# An antibody Fv against a bacterial DUF1330 protein

The starting design was an antibody Fv whose heavy chain (HC) and light chain (LC) sat across a loop and the adjoining helix of a bacterial DUF1330 domain-containing protein. All complexes described here were modelled, so every binding outcome is a prediction rather than a measurement.

Target: MSKAYWVVRVSVKDEQGYPEYLAAAGAAFKQFGAKFIVRGGKFDLMEGSARERNVVVEFKDRTTAFACYESPEYRAAKAIRQKYADADLIIIDGAAD

Starting design: VH: QVQLVQSGAEVKKPGSSVKVSCKASGGDDFLYALSWVRQAPGQGLEWMGWINTEDGKFNYAQKFQGRVIITADESSNTAYMELNSLKSEDTAVYYCAKRVWVLILPPGPLTITLKEIWGQGTMVTVSS VL: DIVLTQTPLSLPVSLGDQASISCRSSQSLLDSNGIIRLHWYLQKPGQSPKLLIYKVSNRQSGVPDRFSGSGSGTDFTLKISRVEAEDLGVYFCSQQTQSSTRTFGAGTKLELK

In silico complex, binder last:
Amino acid sequence: MSKAYWVVRVSVKDEQGYPEYLAAAGAAFKQFGAKFIVRGGKFDLMEGSARERNVVVEFKDRTTAFACYESPEYRAAKAIRQKYADADLIIIDGAAD
Amino acid sequence: QVQLVQSGAEVKKPGSSVKVSCKASGGDDFLYALSWVRQAPGQGLEWMGWINTEDGKFNYAQKFQGRVIITADESSNTAYMELNSLKSEDTAVYYCAKRVWVLILPPGPLTITLKEIWGQGTMVTVSS
Amino acid sequence: DIVLTQTPLSLPVSLGDQASISCRSSQSLLDSNGIIRLHWYLQKPGQSPKLLIYKVSNRQSGVPDRFSGSGSGTDFTLKISRVEAEDLGVYFCSQQTQSSTRTFGAGTKLELK
């Protein structure tokens, strides 16, 4: 079974409110064994367009990645995120090993 | 449990620079929203600037533009404040402060609250 | 910059009194999300400031319920219903913008008569 990932691109509209989302989402991520692979690091725009904050979260498999997103804990965190940020979020399979 | 520990007191001459460190320990996720605040003897609090330790985005108080450099080293959980071209009126205690979002777990409703942690302060004395 | 004006600068009390400290902002602190980031701190001699109240009226965990905050727009108040010896010190209000700029009031010294 390949790992699965959340790939999230974020524009933070409220720098003081966004950390509340991060704390709430952290609870959900811990519950589902999520691991940050990329966590808002500096980046260079080489082609096309990008949002200002980029995140990659690793899960053990696709079922777990979806379960985290659909969990009551993450749904509560998402409501906070949507108040303070705009985001593009996909769940994608890792490359086969 | 989260603590901010600052470097020791310093005595500096006018025109020189100082770099104060602030090391975070004892918790998860200190990567967001660290501020530096100073207090001259017998005076009030003066905000100097803020950094997002994840991406290095920062904002400085206008008074310190061009003299202050705030940086962070995520790998060591340490933030730094460097103040250049020191003057006698820069004599102050320098504090770092960081927001910590605390999750309140059952038996009550899951809630998130803000806690703000301050370092112990670093006395910087600027004298001839 | 947003200026915060605290009154009074010195507030002599007897233990058990009610105390009230005012903070006035040079402009409205209501942001585009309907949030007011007005905070209150207590600093005791030789100590770092400690957060008491955040976002106008929310007590930080461990702060006694005798402390309350209120206000809107430009006018804010911190009240202590029954002053205890541990409450003595200097109180600061502070504001923070969405872009993280922060300013402080000059402080109010709560002291025994």

Numbering is sequential along each chain, and residues without an HC or LC label belong to the target.

The LC gathered around the loop carrying Asp14, Glu15 and Gln16, and reached Tyr84 on a nearby helix. CDR-H3 lay along the helix running through Pro19, Glu20, Ala24 and Ala27. On the far side, acidic HC residues paired with Arg39 and Arg53 on the target's strands. Each trial mutated the working design, the best found up to that point.

## Trial 1: glutamate in place of HC Asp29, leucine in place of LC Arg37

HC Asp29 formed a salt bridge with Arg39, while LC Arg37 formed one with Asp14 and lay against Gln16. The double mutant was far less likely to bind, by the model, and was dropped. It had no reliable pose to inspect. Leucine cannot pair with Asp14, a plausible cost, but either mutation could have contributed.

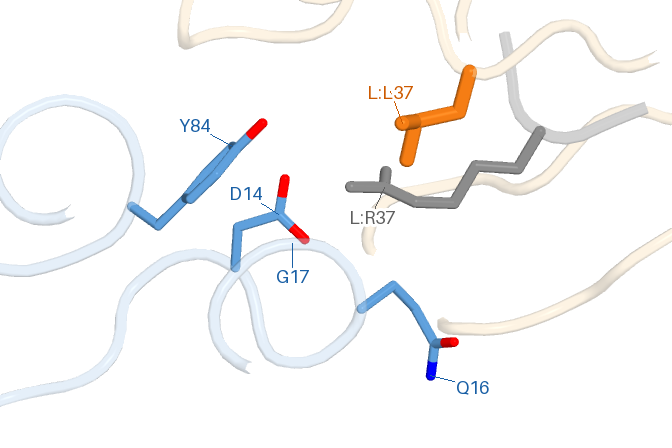
Leucine (orange, new) in place of LC Arg37 (gray, old), with target Asp14, Gln16, Gly17 and Tyr84 in blue. Only one of the repeated predictions is pictured each time, with dashes for its possible hydrogen bonds; some don't hold up in repeat predictions, and the text doesn't count them.

## Trial 2: isoleucine in place of HC Glu54, tyrosine in place of LC Thr97, asparagine in place of LC Ser100

HC Glu54 bridged Arg39 and Arg53, LC Thr97 grazed Gln16, and LC Ser100 hydrogen-bonded to Gln16. Predicted binding was about the same, so the working design stood.

The pose shifted. HC Ile54 packed against Val12 and Tyr18 and made a backbone hydrogen bond to Arg53, while LC Tyr97 only brushed Gln16 and LC Asn100 found no steady partner. New packing may have offset the lost salt bridges.

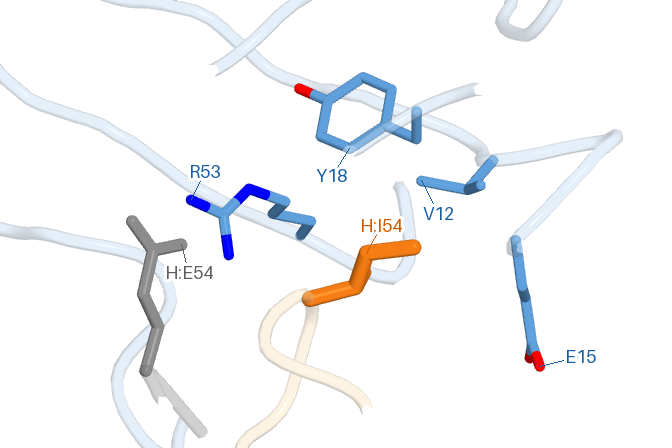
Isoleucine in place of HC Glu54 near Val12, Glu15, Tyr18 and Arg53, with the old binder laid onto the new pose.

## Trial 3: leucine in place of LC Ile35

LC Ile35, in CDR-L1, rested against Tyr84. The modelled interface held level, and the mutation was not kept. Leucine met the same ring, suggesting that either aliphatic shape served.

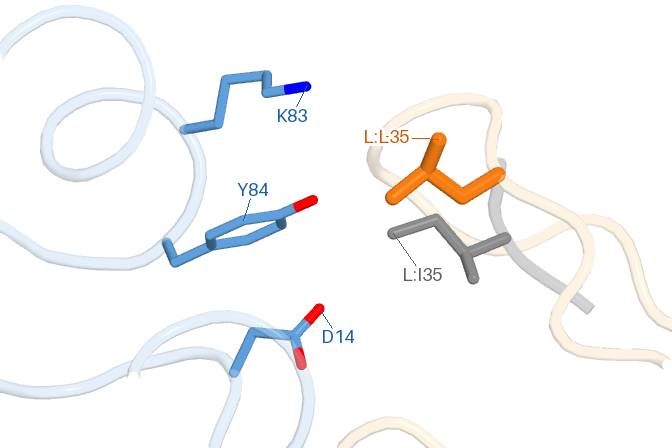
Leucine in place of LC Ile35, with Asp14, Lys83 and Tyr84.

## Trial 4: lysine in place of HC Gly56

HC Gly56, in CDR-H2, had no consistent contact. There was no real predicted change, and glycine stayed. The lysine only skimmed Arg39 and Gly40, a region that probably offered little to another positive charge.

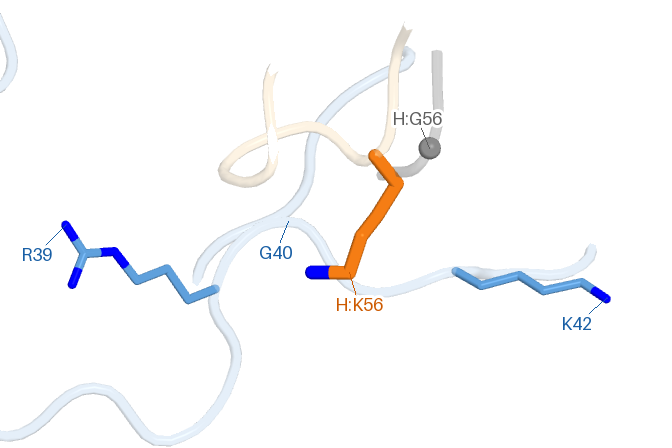
Lysine in place of HC Gly56, with Arg39, Gly40 and Lys42.

## Trial 5: isoleucine in place of HC Pro106, asparagine in place of LC Ser100

HC Pro106, in CDR-H3, made no steady contact, and LC Ser100 hydrogen-bonded to Gln16. The pair gave a predicted gain and became the working design.

LC Asn100 kept the hydrogen bond and also packed against Gln16, while HC Ile106 stayed clear of the target. The larger amide may have fitted the loop more closely, though this trial could not separate that from an effect on CDR-H3 shape.

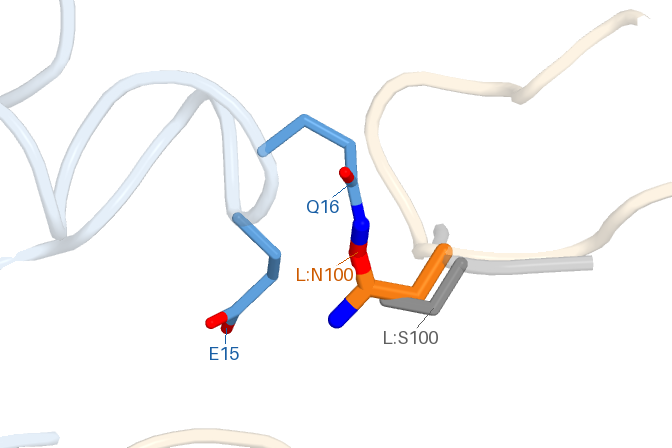
Asparagine in place of LC Ser100, with Glu15 and Gln16.

## Trial 6: aspartate in place of HC Phe30

HC Phe30, in CDR-H1, leaned on Arg39. With aspartate the design was less likely to bind, by the model, and was set aside. No dependable pose emerged. An acid beside an arginine looks attractive, but the ring's broad nonpolar surface was probably worth more.

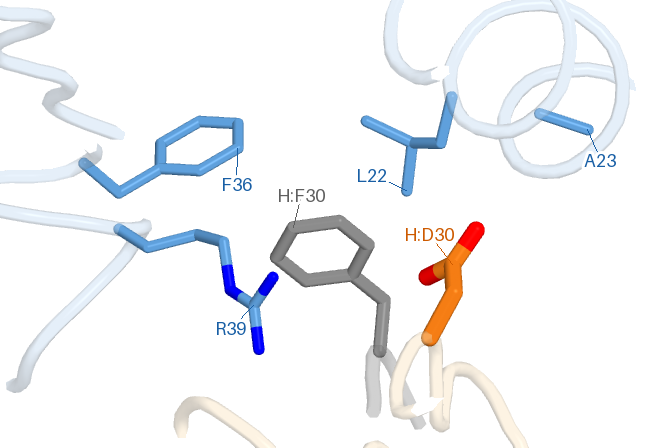
Aspartate in place of HC Phe30, with Leu22, Ala23, Phe36 and Arg39.

## Trial 7: aspartate in place of HC Glu54, leucine in place of HC Gly56, methionine in place of HC Leu103

HC Glu54 paired with Arg39 and Arg53, HC Gly56 had no partner, and HC Leu103 touched Ala27. The modelled interface deteriorated, and none of these was retained.

HC Asp54 preserved the salt bridges, HC Leu56 made no steady contact, and HC Met103 reached both Ala24 and Ala27. Elsewhere, HC Arg99 lost a hydrogen bond to Gln16, HC Ile112 left Ala24, and HC Leu110 found Ala76. These contacts did not point to a single cause.

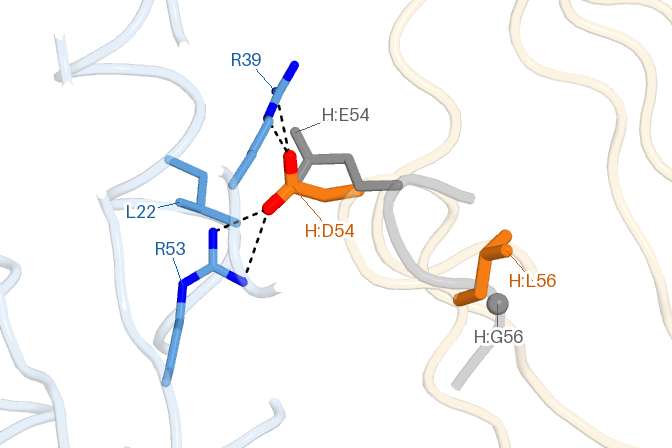
Aspartate in place of HC Glu54 and leucine in place of HC Gly56 near Leu22, Arg39 and Arg53, with the old binder laid onto the new pose.

## Trial 8: valine in place of LC Gln96

LC Gln96, in CDR-L3, hydrogen-bonded to Gln16 and packed against it. Valine made the design more likely to bind, by the model, and was carried forward. Only the packing remained. A buried hydrogen bond must repay the cost of stripping water from its partners, and a compact nonpolar group may have been the better bargain.

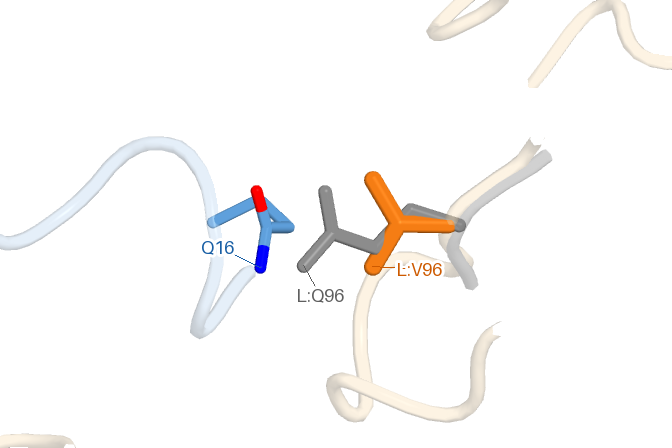
Valine in place of LC Gln96, beside Gln16.

## Trial 9: glutamate in place of LC Gln98

LC Gln98 packed against Asp14, hydrogen-bonded to it, and made a main-chain hydrogen bond with Glu15. The result was a predicted loss, so glutamine stayed. Glutamate kept the packing and main-chain bond but lost the hydrogen bond to Asp14. Replacing an amide donor with a negative charge probably turned attraction into repulsion.

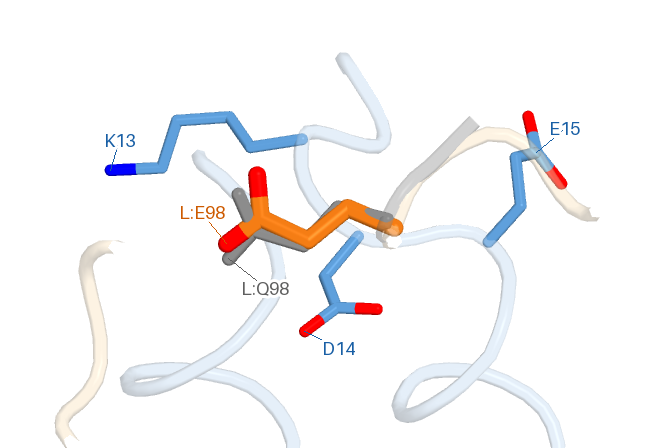
Glutamate in place of LC Gln98, with Lys13, Asp14 and Glu15.

## Trial 10: isoleucine in place of LC Val96

LC Val96 sat against Gln16. The model found the variant about as likely to bind, and valine remained. Isoleucine made the same contact, so the site apparently tolerated extra bulk without rewarding it.

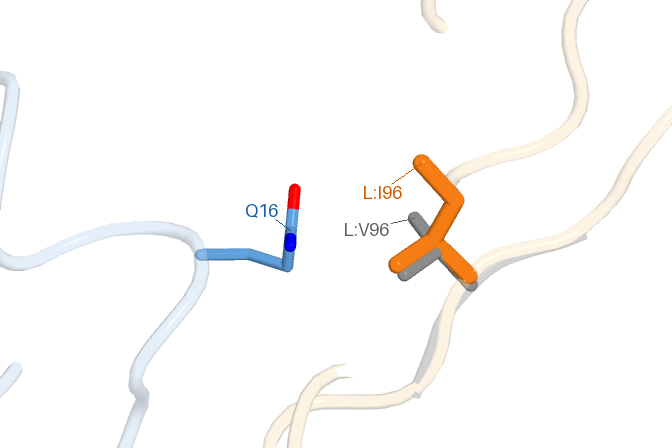
Isoleucine in place of LC Val96, beside Gln16.

## Trial 11: phenylalanine in place of HC Trp101

HC Trp101, in CDR-H3, covered Pro19 and Glu20. The modelled interface improved, and phenylalanine joined the working design.

The smaller ring kept both contacts. HC Arg99 now packed against Gln16 and hydrogen-bonded to its backbone, while HC Leu103 took over Ala24 from HC Ile112. Less bulk may have let CDR-H3 settle more snugly.

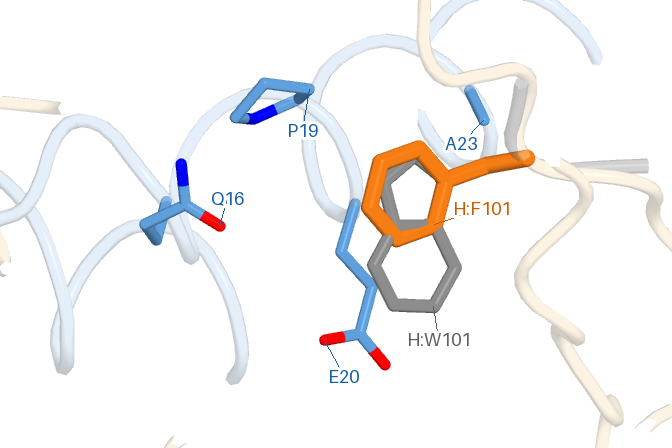
Phenylalanine in place of HC Trp101, with Gln16, Pro19, Glu20 and Ala23.

## Trial 12: aspartate in place of HC Leu31, arginine in place of HC Gly56, leucine in place of LC Asn33

Neither HC residue had a steady contact, whereas LC Asn33 hydrogen-bonded to Asp14 and touched Tyr84. Together the mutations produced a predicted gain, and all were adopted.

HC Asp31 packed against Pro19, HC Arg56 grazed Lys42, and LC Leu33 lay against Asp14 and Tyr84. HC Ile112 regained Ala24 from HC Leu103 but left Glu20, and HC Tyr32 left Pro19. Leucine is a natural partner for a tyrosine ring, but no individual mutation could be credited.

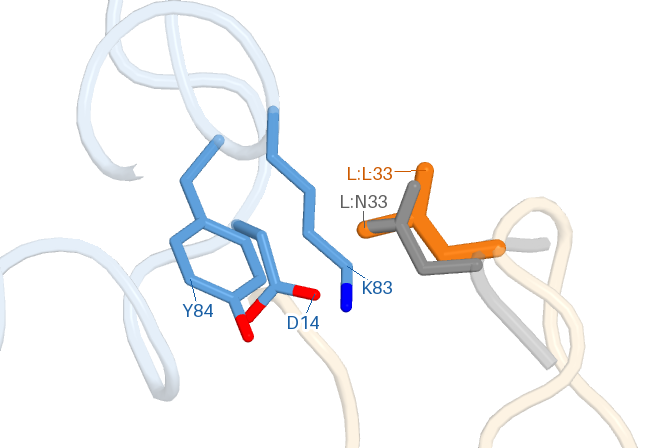
Leucine in place of LC Asn33, with Asp14, Lys83 and Tyr84.

## Trial 13: serine in place of LC Asn100

LC Asn100 now packed against Glu15 and hydrogen-bonded to Gln16. Restoring serine brought a large predicted loss, and asparagine stayed.

Serine kept the hydrogen bond but not the packing. HC Asp31, HC Tyr32 and HC Ile112 also lost contacts, and new ones, including a salt bridge from HC Lys57 to Glu15, did not compensate. Asparagine therefore mattered in this background, probably by filling space against the loop, although it had found no partner in the shifted pose of trial 2.

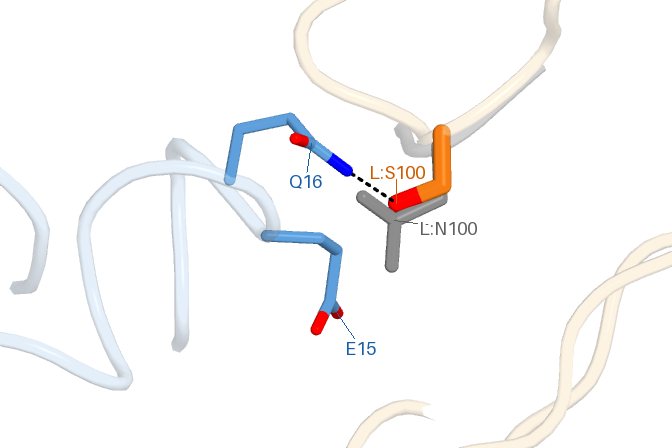
Serine in place of LC Asn100, with Glu15 and Gln16.

## Trial 14: valine in place of HC Ile112

HC Ile112, in CDR-H3, rested on Ala23 and Ala24. The shorter side chain left the design less likely to bind, by the model, and was discarded. Valine lost both alanines and merely brushed Glu20. Alanines project so little that a partner probably needs isoleucine's reach.

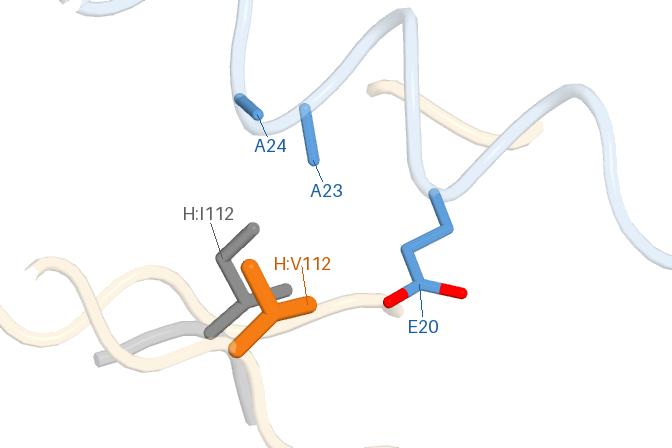
Valine in place of HC Ile112, with Glu20, Ala23 and Ala24.

## Trial 15: glutamine in place of LC Val96

LC Val96 still packed against Gln16. With the original glutamine back, the modelled interface deteriorated sharply, so valine was kept.

Glutamine recovered its hydrogen bond to Gln16, but HC Arg99 lost its packing and backbone hydrogen bond there, and HC Asp31 left Pro19. The longer polar side chain may have crowded the space around Gln16, consistent with both valine and isoleucine suiting this position.

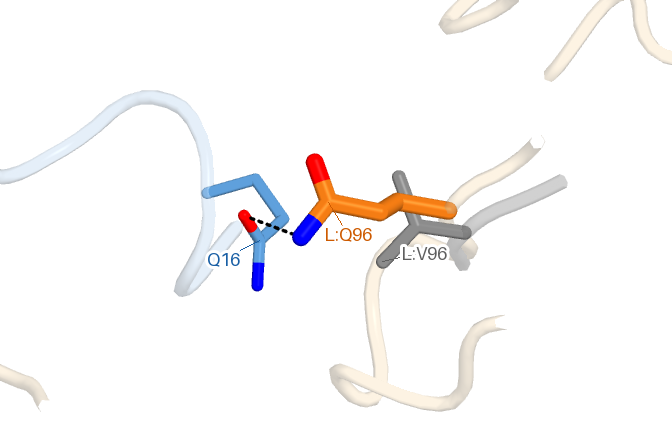
Glutamine in place of LC Val96, beside Gln16.

## Trial 16: leucine in place of LC Arg37, asparagine in place of LC Ser99

LC Arg37 paired with Asp14 and lay against Gln16, while LC Ser99 only skimmed Glu15. This was a predicted loss, and the working design stood.

LC Leu37 kept the Gln16 contact without the salt bridge, and LC Asn99 remained marginal. The missing charge pair was the likeliest cause, in keeping with trial 1, though leucine was never tested alone.

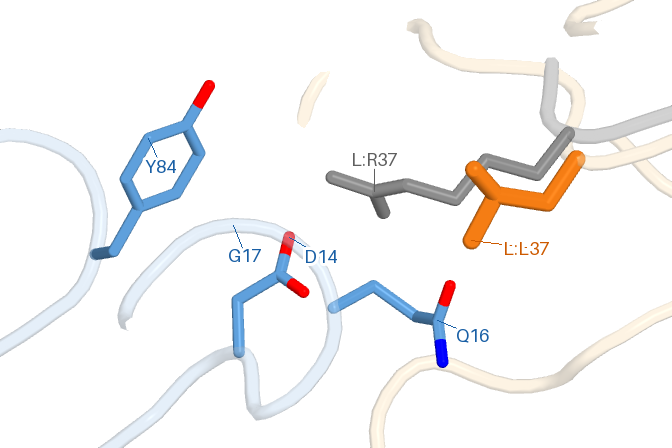
Leucine in place of LC Arg37, with Asp14, Gln16, Gly17 and Tyr84.

## Trial 17: aspartate in place of HC Tyr32, leucine in place of HC Asp55

HC Tyr32 hydrogen-bonded to Glu15 and packed against Glu15, Tyr18 and Leu22. HC Asp55 lightly touched the loop from Gly40 to Lys42. The prediction was essentially unchanged, and neither mutation was kept.

HC Asp32 touched only Pro19, which HC Asp31 released. HC Leu55 packed against Tyr18 and Arg53, while HC Glu54 and HC Arg56 gained hydrogen bonds to Arg53 and Gly40, respectively. Gains in CDR-H2 may have balanced the loss of the tyrosine.

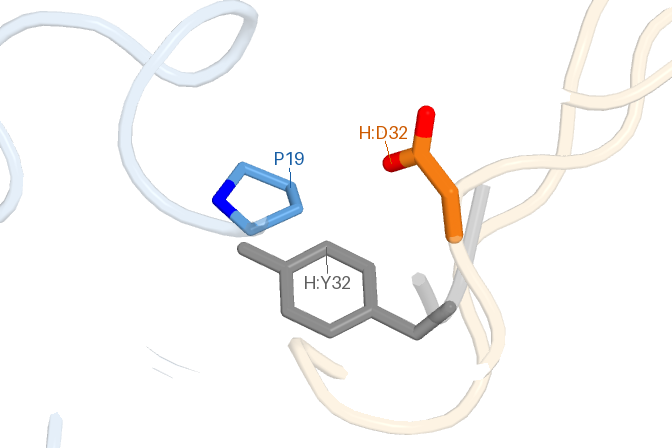
Aspartate in place of HC Tyr32 near Pro19, with the old binder laid onto the new pose.

## The final design

The best design was the one from trial 12. It was far more likely to bind than the start, by the model, and its interface was predicted with confidence. It carried HC Asp31, HC Arg56, HC Phe101 and HC Ile106, together with LC Leu33, LC Val96 and LC Asn100.

Final design: VH: QVQLVQSGAEVKKPGSSVKVSCKASGGDDFDYALSWVRQAPGQGLEWMGWINTEDRKFNYAQKFQGRVIITADESSNTAYMELNSLKSEDTAVYYCAKRVFVLILIPGPLTITLKEIWGQGTMVTVSS VL: DIVLTQTPLSLPVSLGDQASISCRSSQSLLDSLGIIRLHWYLQKPGQSPKLLIYKVSNRQSGVPDRFSGSGSGTDFTLKISRVEAEDLGVYFCSQVTQSNTRTFGAGTKLELK

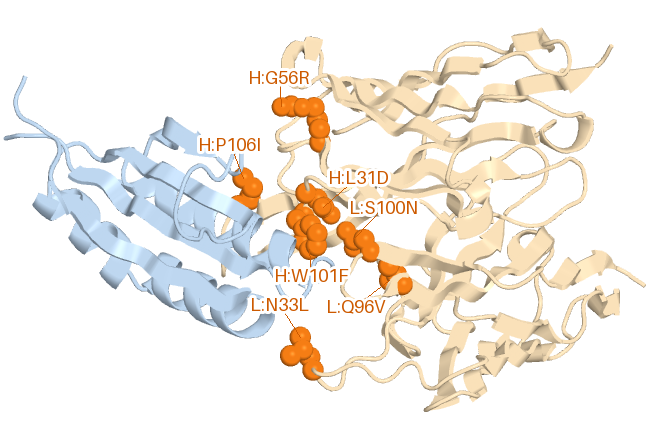
The whole final complex, with the target in pale blue, the binder in pale orange and side chains that differ from the start as orange spheres.

## What this target wants from a binder

The predictions favored a close fit around the loop from Asp14 to Gln16. Asp14 was well served by a neutral hydrogen-bond donor at LC Gln98 and, on less direct evidence, a positive charge at LC Arg37. Gln16 preferred a branched nonpolar neighbor at LC position 96, with HC Arg99 reaching its backbone and LC Asn100 supplying both a hydrogen bond and packing against Glu15.

Along the helix, the model favored well-sized nonpolar groups: phenylalanine over tryptophan at HC position 101, isoleucine over valine at HC position 112, and the ring of HC Phe30, which ended up against Leu22 and Ala23. Tyr84 accepted aliphatic partners at LC positions 33 and 35. HC Glu54 paired with Arg39 and Arg53, and HC Tyr32 with Glu15, though each could be replaced without predicted loss in combinations that added packing on Tyr18.

The predictions argued against an acid at LC position 98 or HC position 30, glutamine at LC position 96, and shortening LC Asn100 or HC Ile112. Giving up the salt bridge to Asp14 also looked costly.